A lone tryptophan stands among the lysines and arginines of this binding site, an aromatic ring on a largely positive surface of helices and loops. It belongs to a winged helix-turn-helix transcriptional regulator from an unclassified Clostridium, and the sequence shown may be just one domain of that protein.

Target: MNWKMITCCKMKQVLKLKDFEKLVDVIRELEIKKEITVQEVMKITKKSRTTAWRYMKTLVELGVVEAEGNTNNMTYRIR

Starting design, a 91-residue minibinder: NYEEYLYMAIAELEEGDEEASIVIGDTIDLIEDWAEDIGAAGDVDIQALINSLRALKAEAEGKSPKEQKKIKKKAKKITLKAINRLKRLAA

This is the structural model for those sequences.
């Protein structure tokens, strides 16, 4: 199984369907770039900074990404 | 936790430069998710507060930053009422 399939399986276990659907696009971009900023998550999902932070916190807790930086300049890399 | 996330949304309404329609939309989603999780999705008072937020979300689209700030203040008050109602329903 590739990284994207494994990540989506993990996400489905803990996220409401609506949140999962928004994060699929984020995972696609992350697979390509290996790194993504909170601003990019906001643009992709069309969600607030608070929601983007919540989404990416979930991915950190799942072990999918590592967070680096401070609140306004958070960057997330594939683990 | 939904209560913490709603207070963060309130902070964005007060001090953020994000579009009001986006922040209000996310606020509605959080209120709906919390209500669903505690079995209160059908509560009349929560639904009225959500409908008020939906109206503010629609009003905010295309407005100047100054007009959006007025709408954000209204949305903050409604969100606080929703938090208080959901806490009582969850008790």
């Amino acid at each position: 199984m590739n990284w994207k399939m494994i990540t989506c399986c993990k996400m489905k276990q803990v996220l409401k369907l609506k949140d999962f659907e928004k994060l699929v696009d984020v995972i696609r971009e992350l697979e390509i770039k290996k790194e993504i900023t909170v601003q990019e998550v906001m643009k992709i999902t069309k969600k607030s900074r608070t929601t983007a932070w919540r989404y990416m916190k979930t991915l950190v807790e799942l072990g999918v990404v590592e967070a680096e930086g401070n609140t306004n300049n958070m960057t997330y890399r594939i683990r | 936790n939904y209560e913490e996330y709603l207070y963060m949304a309130i902070a964005e309404l007060e001090e953020g430069d994000e579009e009001a329609s986006i922040v209000i939309g996310d606020t509605i989603d959080l209120i709906e998710d919390w209500a669903e999780d505690i079995g209160a999705a059908g509560d009349v008072d929560i639904q009225a507060l959500i409908n008020s937020l939906r109206a503010l979300k629609a009003e905010a689209e295309g407005k100047s930053p100054k007009e959006q700030k007025k709408i954000k203040k209204k949305a903050k008050k409604i969100t606080l009422k929703a938090i208080n109602r959901l806490k009582r329903l969850a008790a």

Nothing here is measured: the structures are modelled, and each change is judged by how a prediction rates the interface.

The binder starts with Y5 and M8 of its first helix against the target's R54 and T50. Its E12, and D17 and E18 in the following loop, form salt bridges with target R49. Along its second helix, I22, D26 and D29 meet the target's loop around K47, while D33, E36 and D37 face target K16 and K18. Each trial modifies the current lead, which at first is the starting design. Replacements always refer to binder residues.

What does Y5->L/D26->L/D29->Y do to the starting design? The variant is predicted to bind worse. Binder Y5 rests against target R54, both aspartates pair with target K47, and D26 also hydrogen bonds to target S48 and T51. Leucine and tyrosine cannot supply the aspartates' charge, and the model finds no reliable placement for the variant. The loss cannot be assigned to any one replacement.

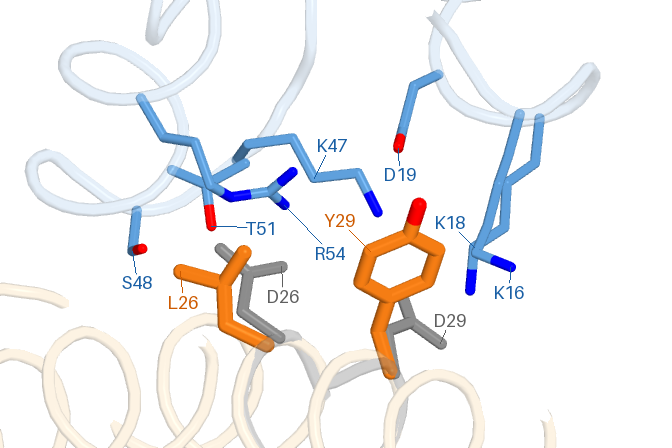
D26->L/D29->Y laid onto the earlier pose near target K47, S48 and T51, with old side chains gray, new ones orange and target residues blue. Dashes in these pictures mark polar contacts in a single prediction; the text counts only contacts that most of the models share.

How does D26->P/E36->A/D37->N fare? It is expected to be a weaker binder, and its position on the target becomes uncertain. These second-helix replacements remove the acids that pair with target K47 and K16. Proline also lacks the backbone NH that a helix relies on, so lost charge and a distorted helix are both plausible causes.

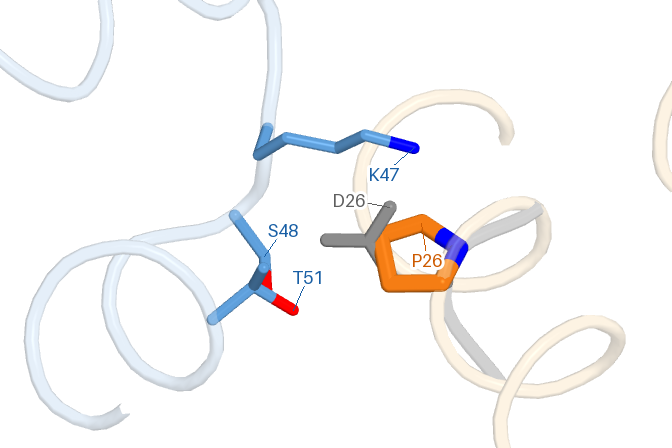
D26->P laid onto the earlier pose beside target K47, S48 and T51.

What about A9->Q/E18->F/D26->W? The prediction is for worse binding, with no dependable pose. Binder A9, in the first helix, has no steady contact to lose, but E18 pairs with target R49 and D26 with target K47. Large aromatic rings in place of both acids may fit this polar surface poorly, though the trial cannot separate their effects.

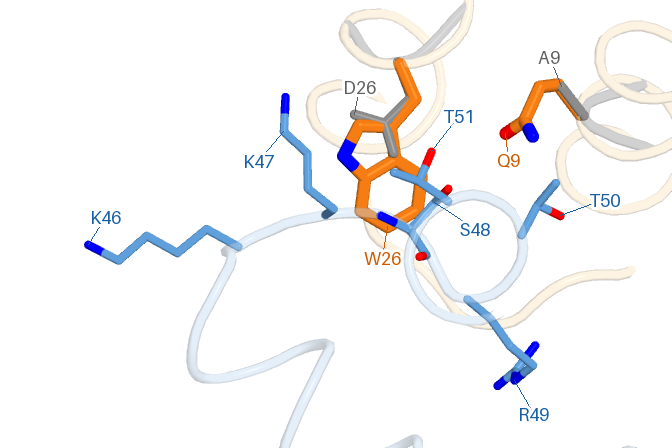
D26->W/A9->Q laid onto the earlier pose near target K47, S48 and T50.

What comes of E18->H? This design is predicted to bind better and becomes the current lead. The loop glutamate touches target M42, S48 and R49, with a salt bridge and a backbone hydrogen bond to R49, while histidine keeps only the M42 contact. Meanwhile binder E12 gains contact with R49 and a hydrogen bond to its backbone, and binder M8 trades packing against target T50 for a backbone hydrogen bond. The gain may come from this resettling of the first helix, since histidine's own contacts do not explain it.

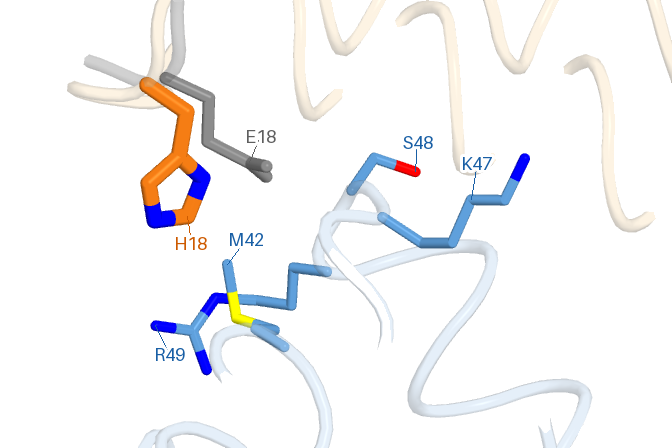
E18->H beside target M42, K47, S48 and R49.

Where does E4->K leave the design? It is predicted to bind about as well as the current lead, which stays in place. The first-helix glutamate only grazes target K57, and lysine puts a like charge near it. Indifference to a charge reversal suggests that this position lies at the edge of the interface.

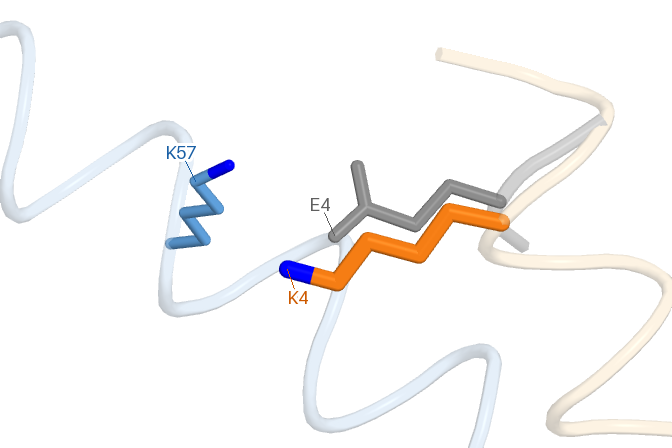
E4->K beside target K57.

What happens with Y2->L/E4->D/E12->Q? A far weaker binder is expected, one the model cannot place with assurance. In the first helix, Y2 and E4 merely brush target K16 and K57, whereas E12 lies against target S48 and R49 and hydrogen bonds to T50 and the backbone of R49 and T50. Glutamine keeps the length but turns an accepting oxygen into a donating NH2 group. That makes it the likeliest cause, although it is not tested alone.

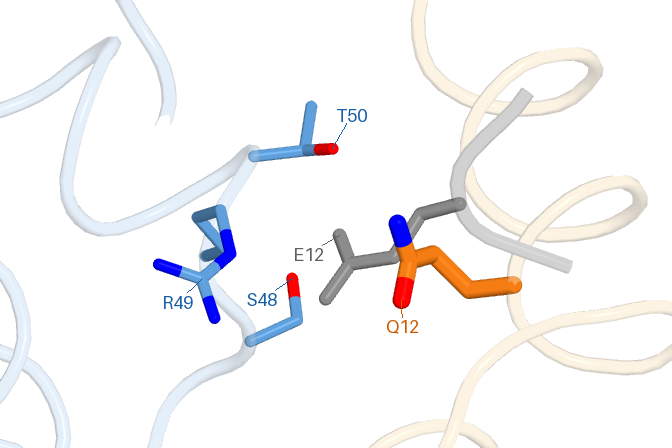
E12->Q beside target S48, R49 and T50.

How does the design respond to D29->Q/E36->R? It is predicted to bind far worse. In the current lead, these second-helix acids form salt bridges with target K47 and K16, respectively. The variant neutralizes one and reverses the other, and no convincing complex emerges. A poorer match to the target's lysines is a reasonable inference for the pair.

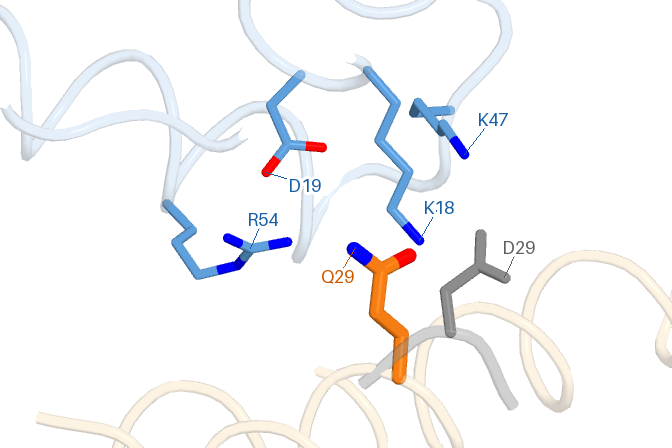
D29->Q near target K18, D19, K47 and R54.

What is the effect of I22->Y? This single replacement is expected to give a much weaker binder, without a settled pose. The second-helix isoleucine nestles against target K47 and S48, and the hydrocarbon stem of a lysine makes a good partner for a nonpolar side chain. Tyrosine's long, flat ring probably cannot reproduce that compact fit.

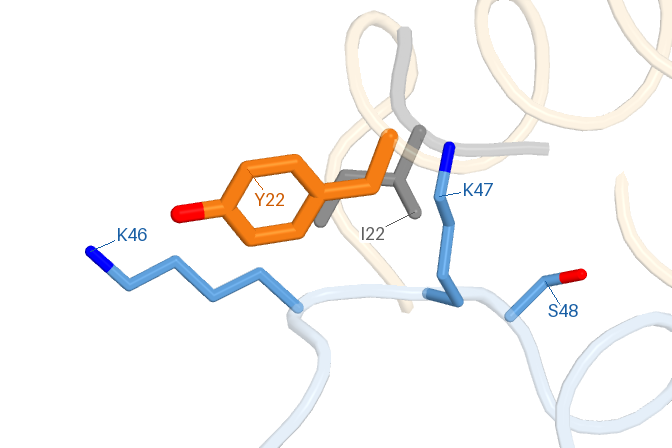
I22->Y beside target K46, K47 and S48.

And E4->Y/I22->Q/L30->Q? Predicted binding is far worse, and the binder's placement is unresolved. E4 hardly reaches target K57, but I22 lies against target K47 and S48, and L30, also in the second helix, against target R54. Polar glutamines may be poor substitutes for both nonpolar contacts, though the individual effects are unknown.

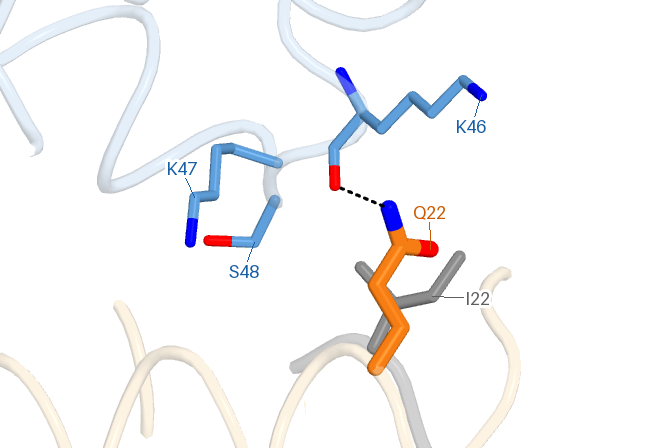
I22->Q beside target K46, K47 and S48.

What does T27->A bring? The variant is expected to be a weaker binder. Neither side chain at this second-helix position touches the target steadily, yet the surroundings shift. Binder M8 swaps its backbone hydrogen bond to target T50 for packing, and E12 and D26 lose packing against target R49 and S48. Binder H18 gains a hydrogen bond to the R49 backbone, and D29 a salt bridge with target K18. These mixed changes offer no clear explanation.

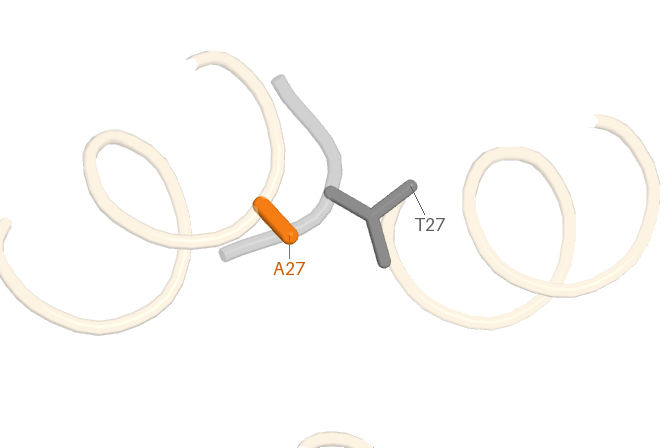
T27->A, with no target residue close enough to be drawn.

How does E4->Y/H18->L/D37->E turn out? It is predicted to bind much worse, with no trustworthy arrangement of the two chains. Binder E4 is marginal, H18 touches target M42, and D37 pairs with target K16. Leucine removes the loop residue's ability to hydrogen bond through its side chain, and glutamate keeps the charge at 37 but extends its reach. Which change matters remains open.

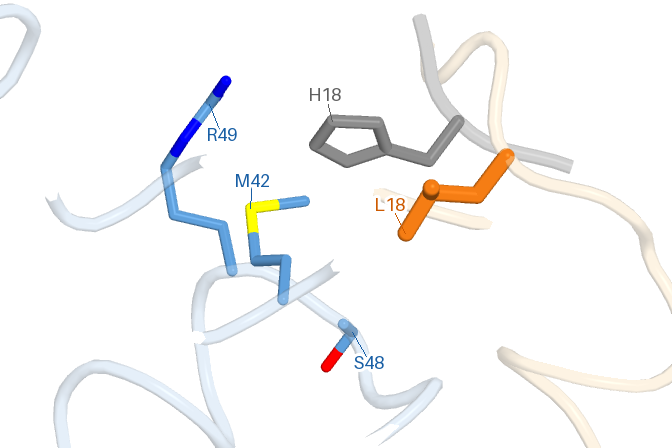
H18->L beside target M42, S48 and R49.

What follows from E12->R/D33->E? The expectation is a far weaker binder, and the pose is no longer well defined. Arginine brings a bulky positive group to the place where binder E12 accepts hydrogen bonds from target R49 and T50. Binder D33, which touches target K16 and pairs with K18, only grows longer. The reversal looks more disruptive, but the two are not separated.

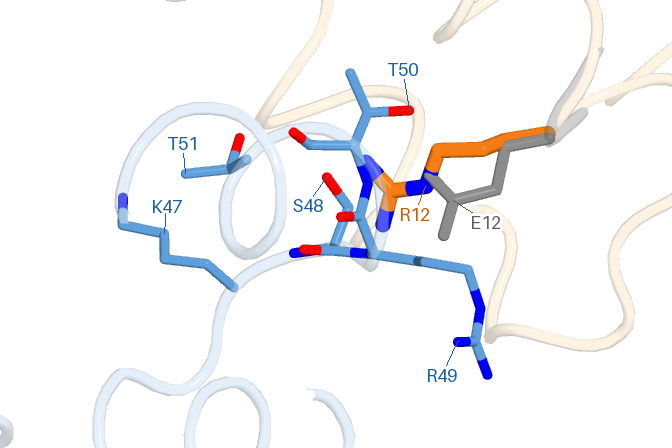
E12->R laid onto the earlier pose near target S48, R49 and T50.

What does the pair E4->K/A9->L do? The design is predicted to bind better and takes over as the current lead. Alanine scarcely reaches target T50, whereas leucine sits against it. Binder M8 regains its packing there too, while L30 loses contact with target R54, and K4 again lies near target K57. Since E4->K alone makes no appreciable difference, leucine probably supplies the gain by giving the threonine more nonpolar cover.

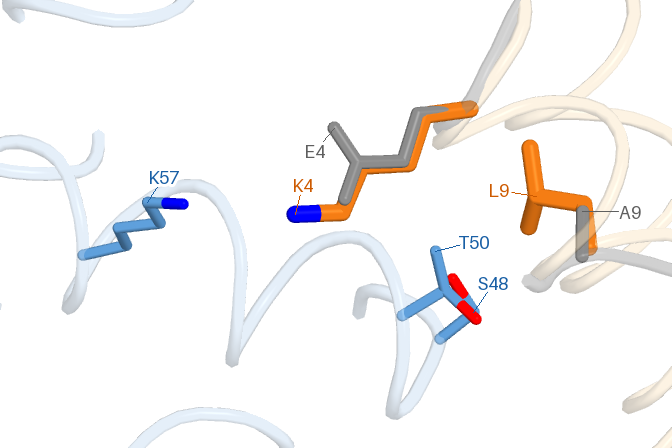
A9->L/E4->K near target S48, T50 and K57.

How about Y5->E/I22->F? The variant is predicted to bind far worse, and the model cannot settle on a pose. Glutamate could in principle pair with target R54, but it lacks the broad ring that binder Y5 lays against that residue. Phenylalanine puts a ring where I22 meets target K47 and S48, much as tyrosine does in the earlier trial. Either could be responsible.

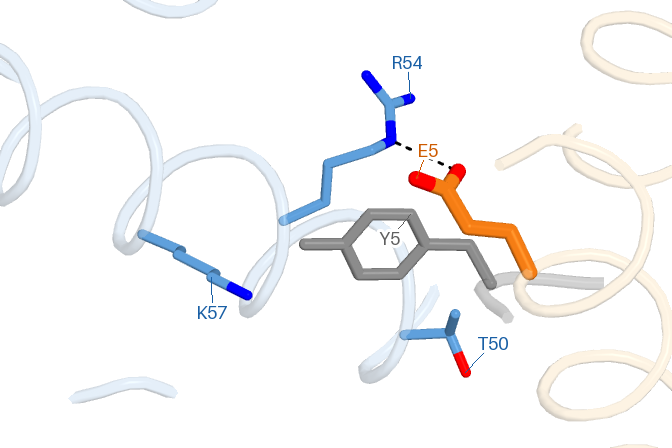
Y5->E near target T50, R54 and K57.

What results from M8->E/H18->W? This is expected to be a much weaker binder. The first-helix methionine covers target T50 and W53, but glutamate makes only glancing contact with T50. In the binder's loop, tryptophan keeps the contact with target M42 and adds S48. The lost nonpolar packing at position 8 seems the more likely cause, although tryptophan's bulk cannot be excluded.

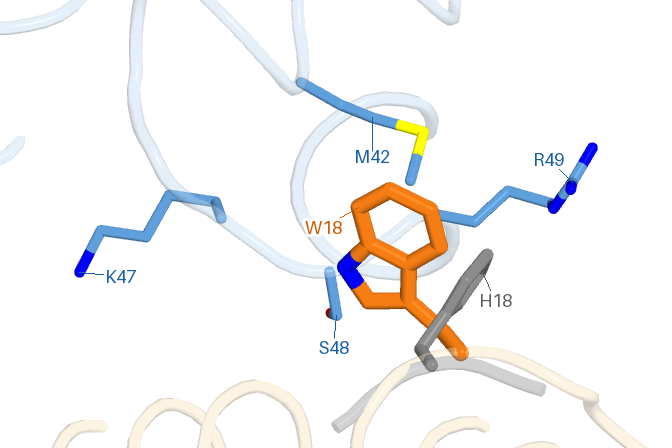
H18->W beside target M42, K47, S48 and R49.

What does D26->N do? Binding is predicted to be far worse, with no credible pose. The aspartate pairs with target K47, touches K47 and S48, and hydrogen bonds to S48, its backbone and T51. Asparagine is almost the same size, but it is neutral and replaces an accepting oxygen with a donor. The inference is that this site needs the carboxylate itself.

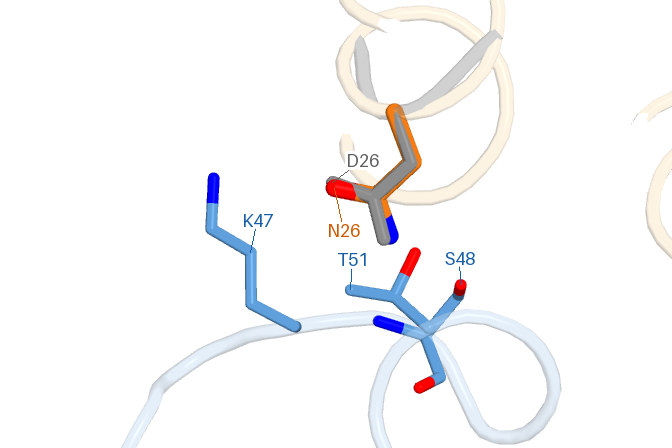
D26->N laid onto the earlier pose beside target K47, S48 and T51.

Where does H18->Q/T27->A/L49->F lead? A stronger binder is expected, and all three replacements pass into the current lead. Histidine touches only target M42, while glutamine also reaches S48 and hydrogen bonds to the backbone of K47 and R49. Binder positions 27 and 49, the latter in the third helix, have no steady target contact before or after.

Elsewhere, binder Y5 and E12 gain packing against target T50, and D29 gains a backbone hydrogen bond with target K18. Binder E12 loses its bond to the target's R49 backbone, and D26 its packing against S48. Glutamine's flexible amide, able both to donate and to accept, is an appealing explanation, especially as T27->A alone is predicted to hurt in an earlier lead. Still, no trial isolates it.

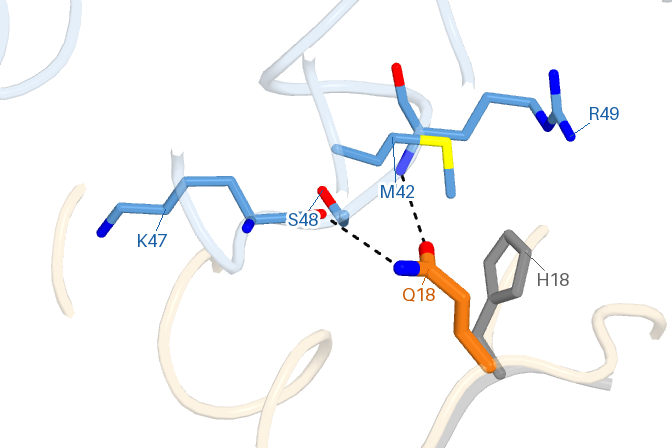
H18->Q beside target M42, K47, S48 and R49.

What is the outcome of D26->F? The design is predicted to bind far worse and cannot be positioned reliably. Phenylalanine offers neither the aspartate's salt bridge with target K47 nor its hydrogen bonds to target S48 and T51. This agrees with the other replacements here, all of which remove the carboxylate.

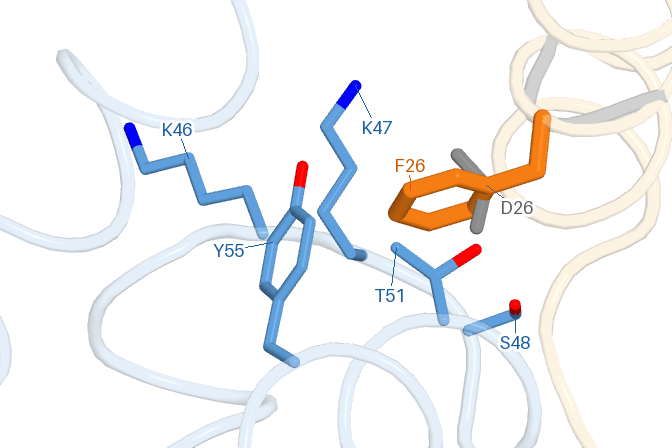
D26->F laid onto the earlier pose near target K47, S48, T51 and Y55.

How does K4->V/V23->I/D33->L compare? It is expected to be a far weaker binder. Valine at 4 loses the proximity to target K57, and isoleucine at 23, in the second helix, loses a faint contact with target S48. Leucine at 33 still touches target K16 and avoids the like charge of D19, but gives up the salt bridge with K18. Binder L30 regains target R54, while E12 loses its packing against T50 and D29 its backbone bond with K18. The weakened hold on target K18 is a plausible cause, though unproven.

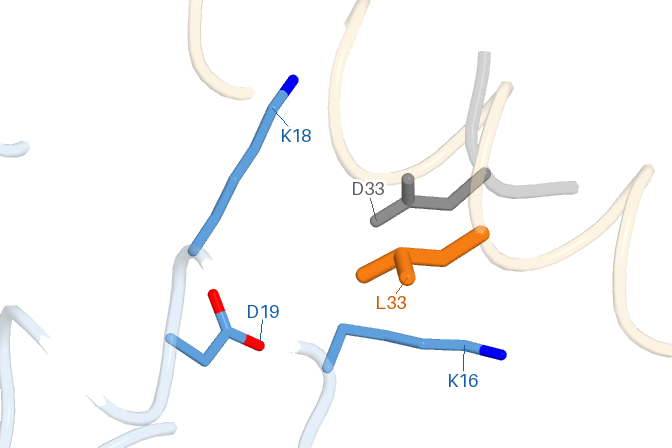
D33->L beside target K16, K18 and D19.

The best design overall is the one produced by H18->Q/T27->A/L49->F. It differs from the start by E4->K/A9->L/E18->Q/T27->A/L49->F, has a confidently modelled interface, and is predicted to bind far better.

Final design: NYEKYLYMLIAELEEGDQEASIVIGDAIDLIEDWAEDIGAAGDVDIQAFINSLRALKAEAEGKSPKEQKKIKKKAKKITLKAINRLKRLAA

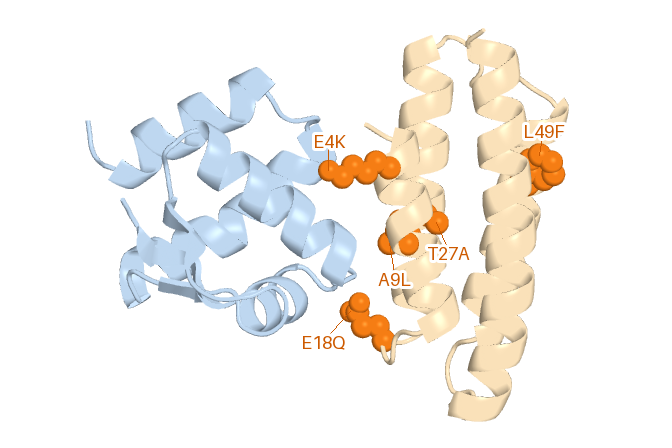
The whole final complex, with the target pale blue, the binder pale orange and the side chains that differ from the start as orange spheres.

For this target, the predictions favor a binder that combines precisely placed acids with nonpolar packing. The clearest preferences are aspartate at binder position 26, facing target K47, S48 and T51, and a compact nonpolar isoleucine at 22 against the same loop. Binder Y5, M8 and L9 cover the target's helical patch of T50, W53 and R54, with E12 hydrogen bonding to T50. At binder position 18, a neutral polar side chain does well, and the best design uses glutamine to reach the target's backbone. Binder D29, D33 and D37 complement target K47, K18 and K16, while position 4 tolerates either charge.

The predictions argue most directly against removing the carboxylate at 26, even for an amide, and against a bulky ring at 22. On the less certain evidence of combined replacements, they also disfavor neutralizing or reversing E12, putting acids at 5 or 8, and stripping negative charge from the second helix.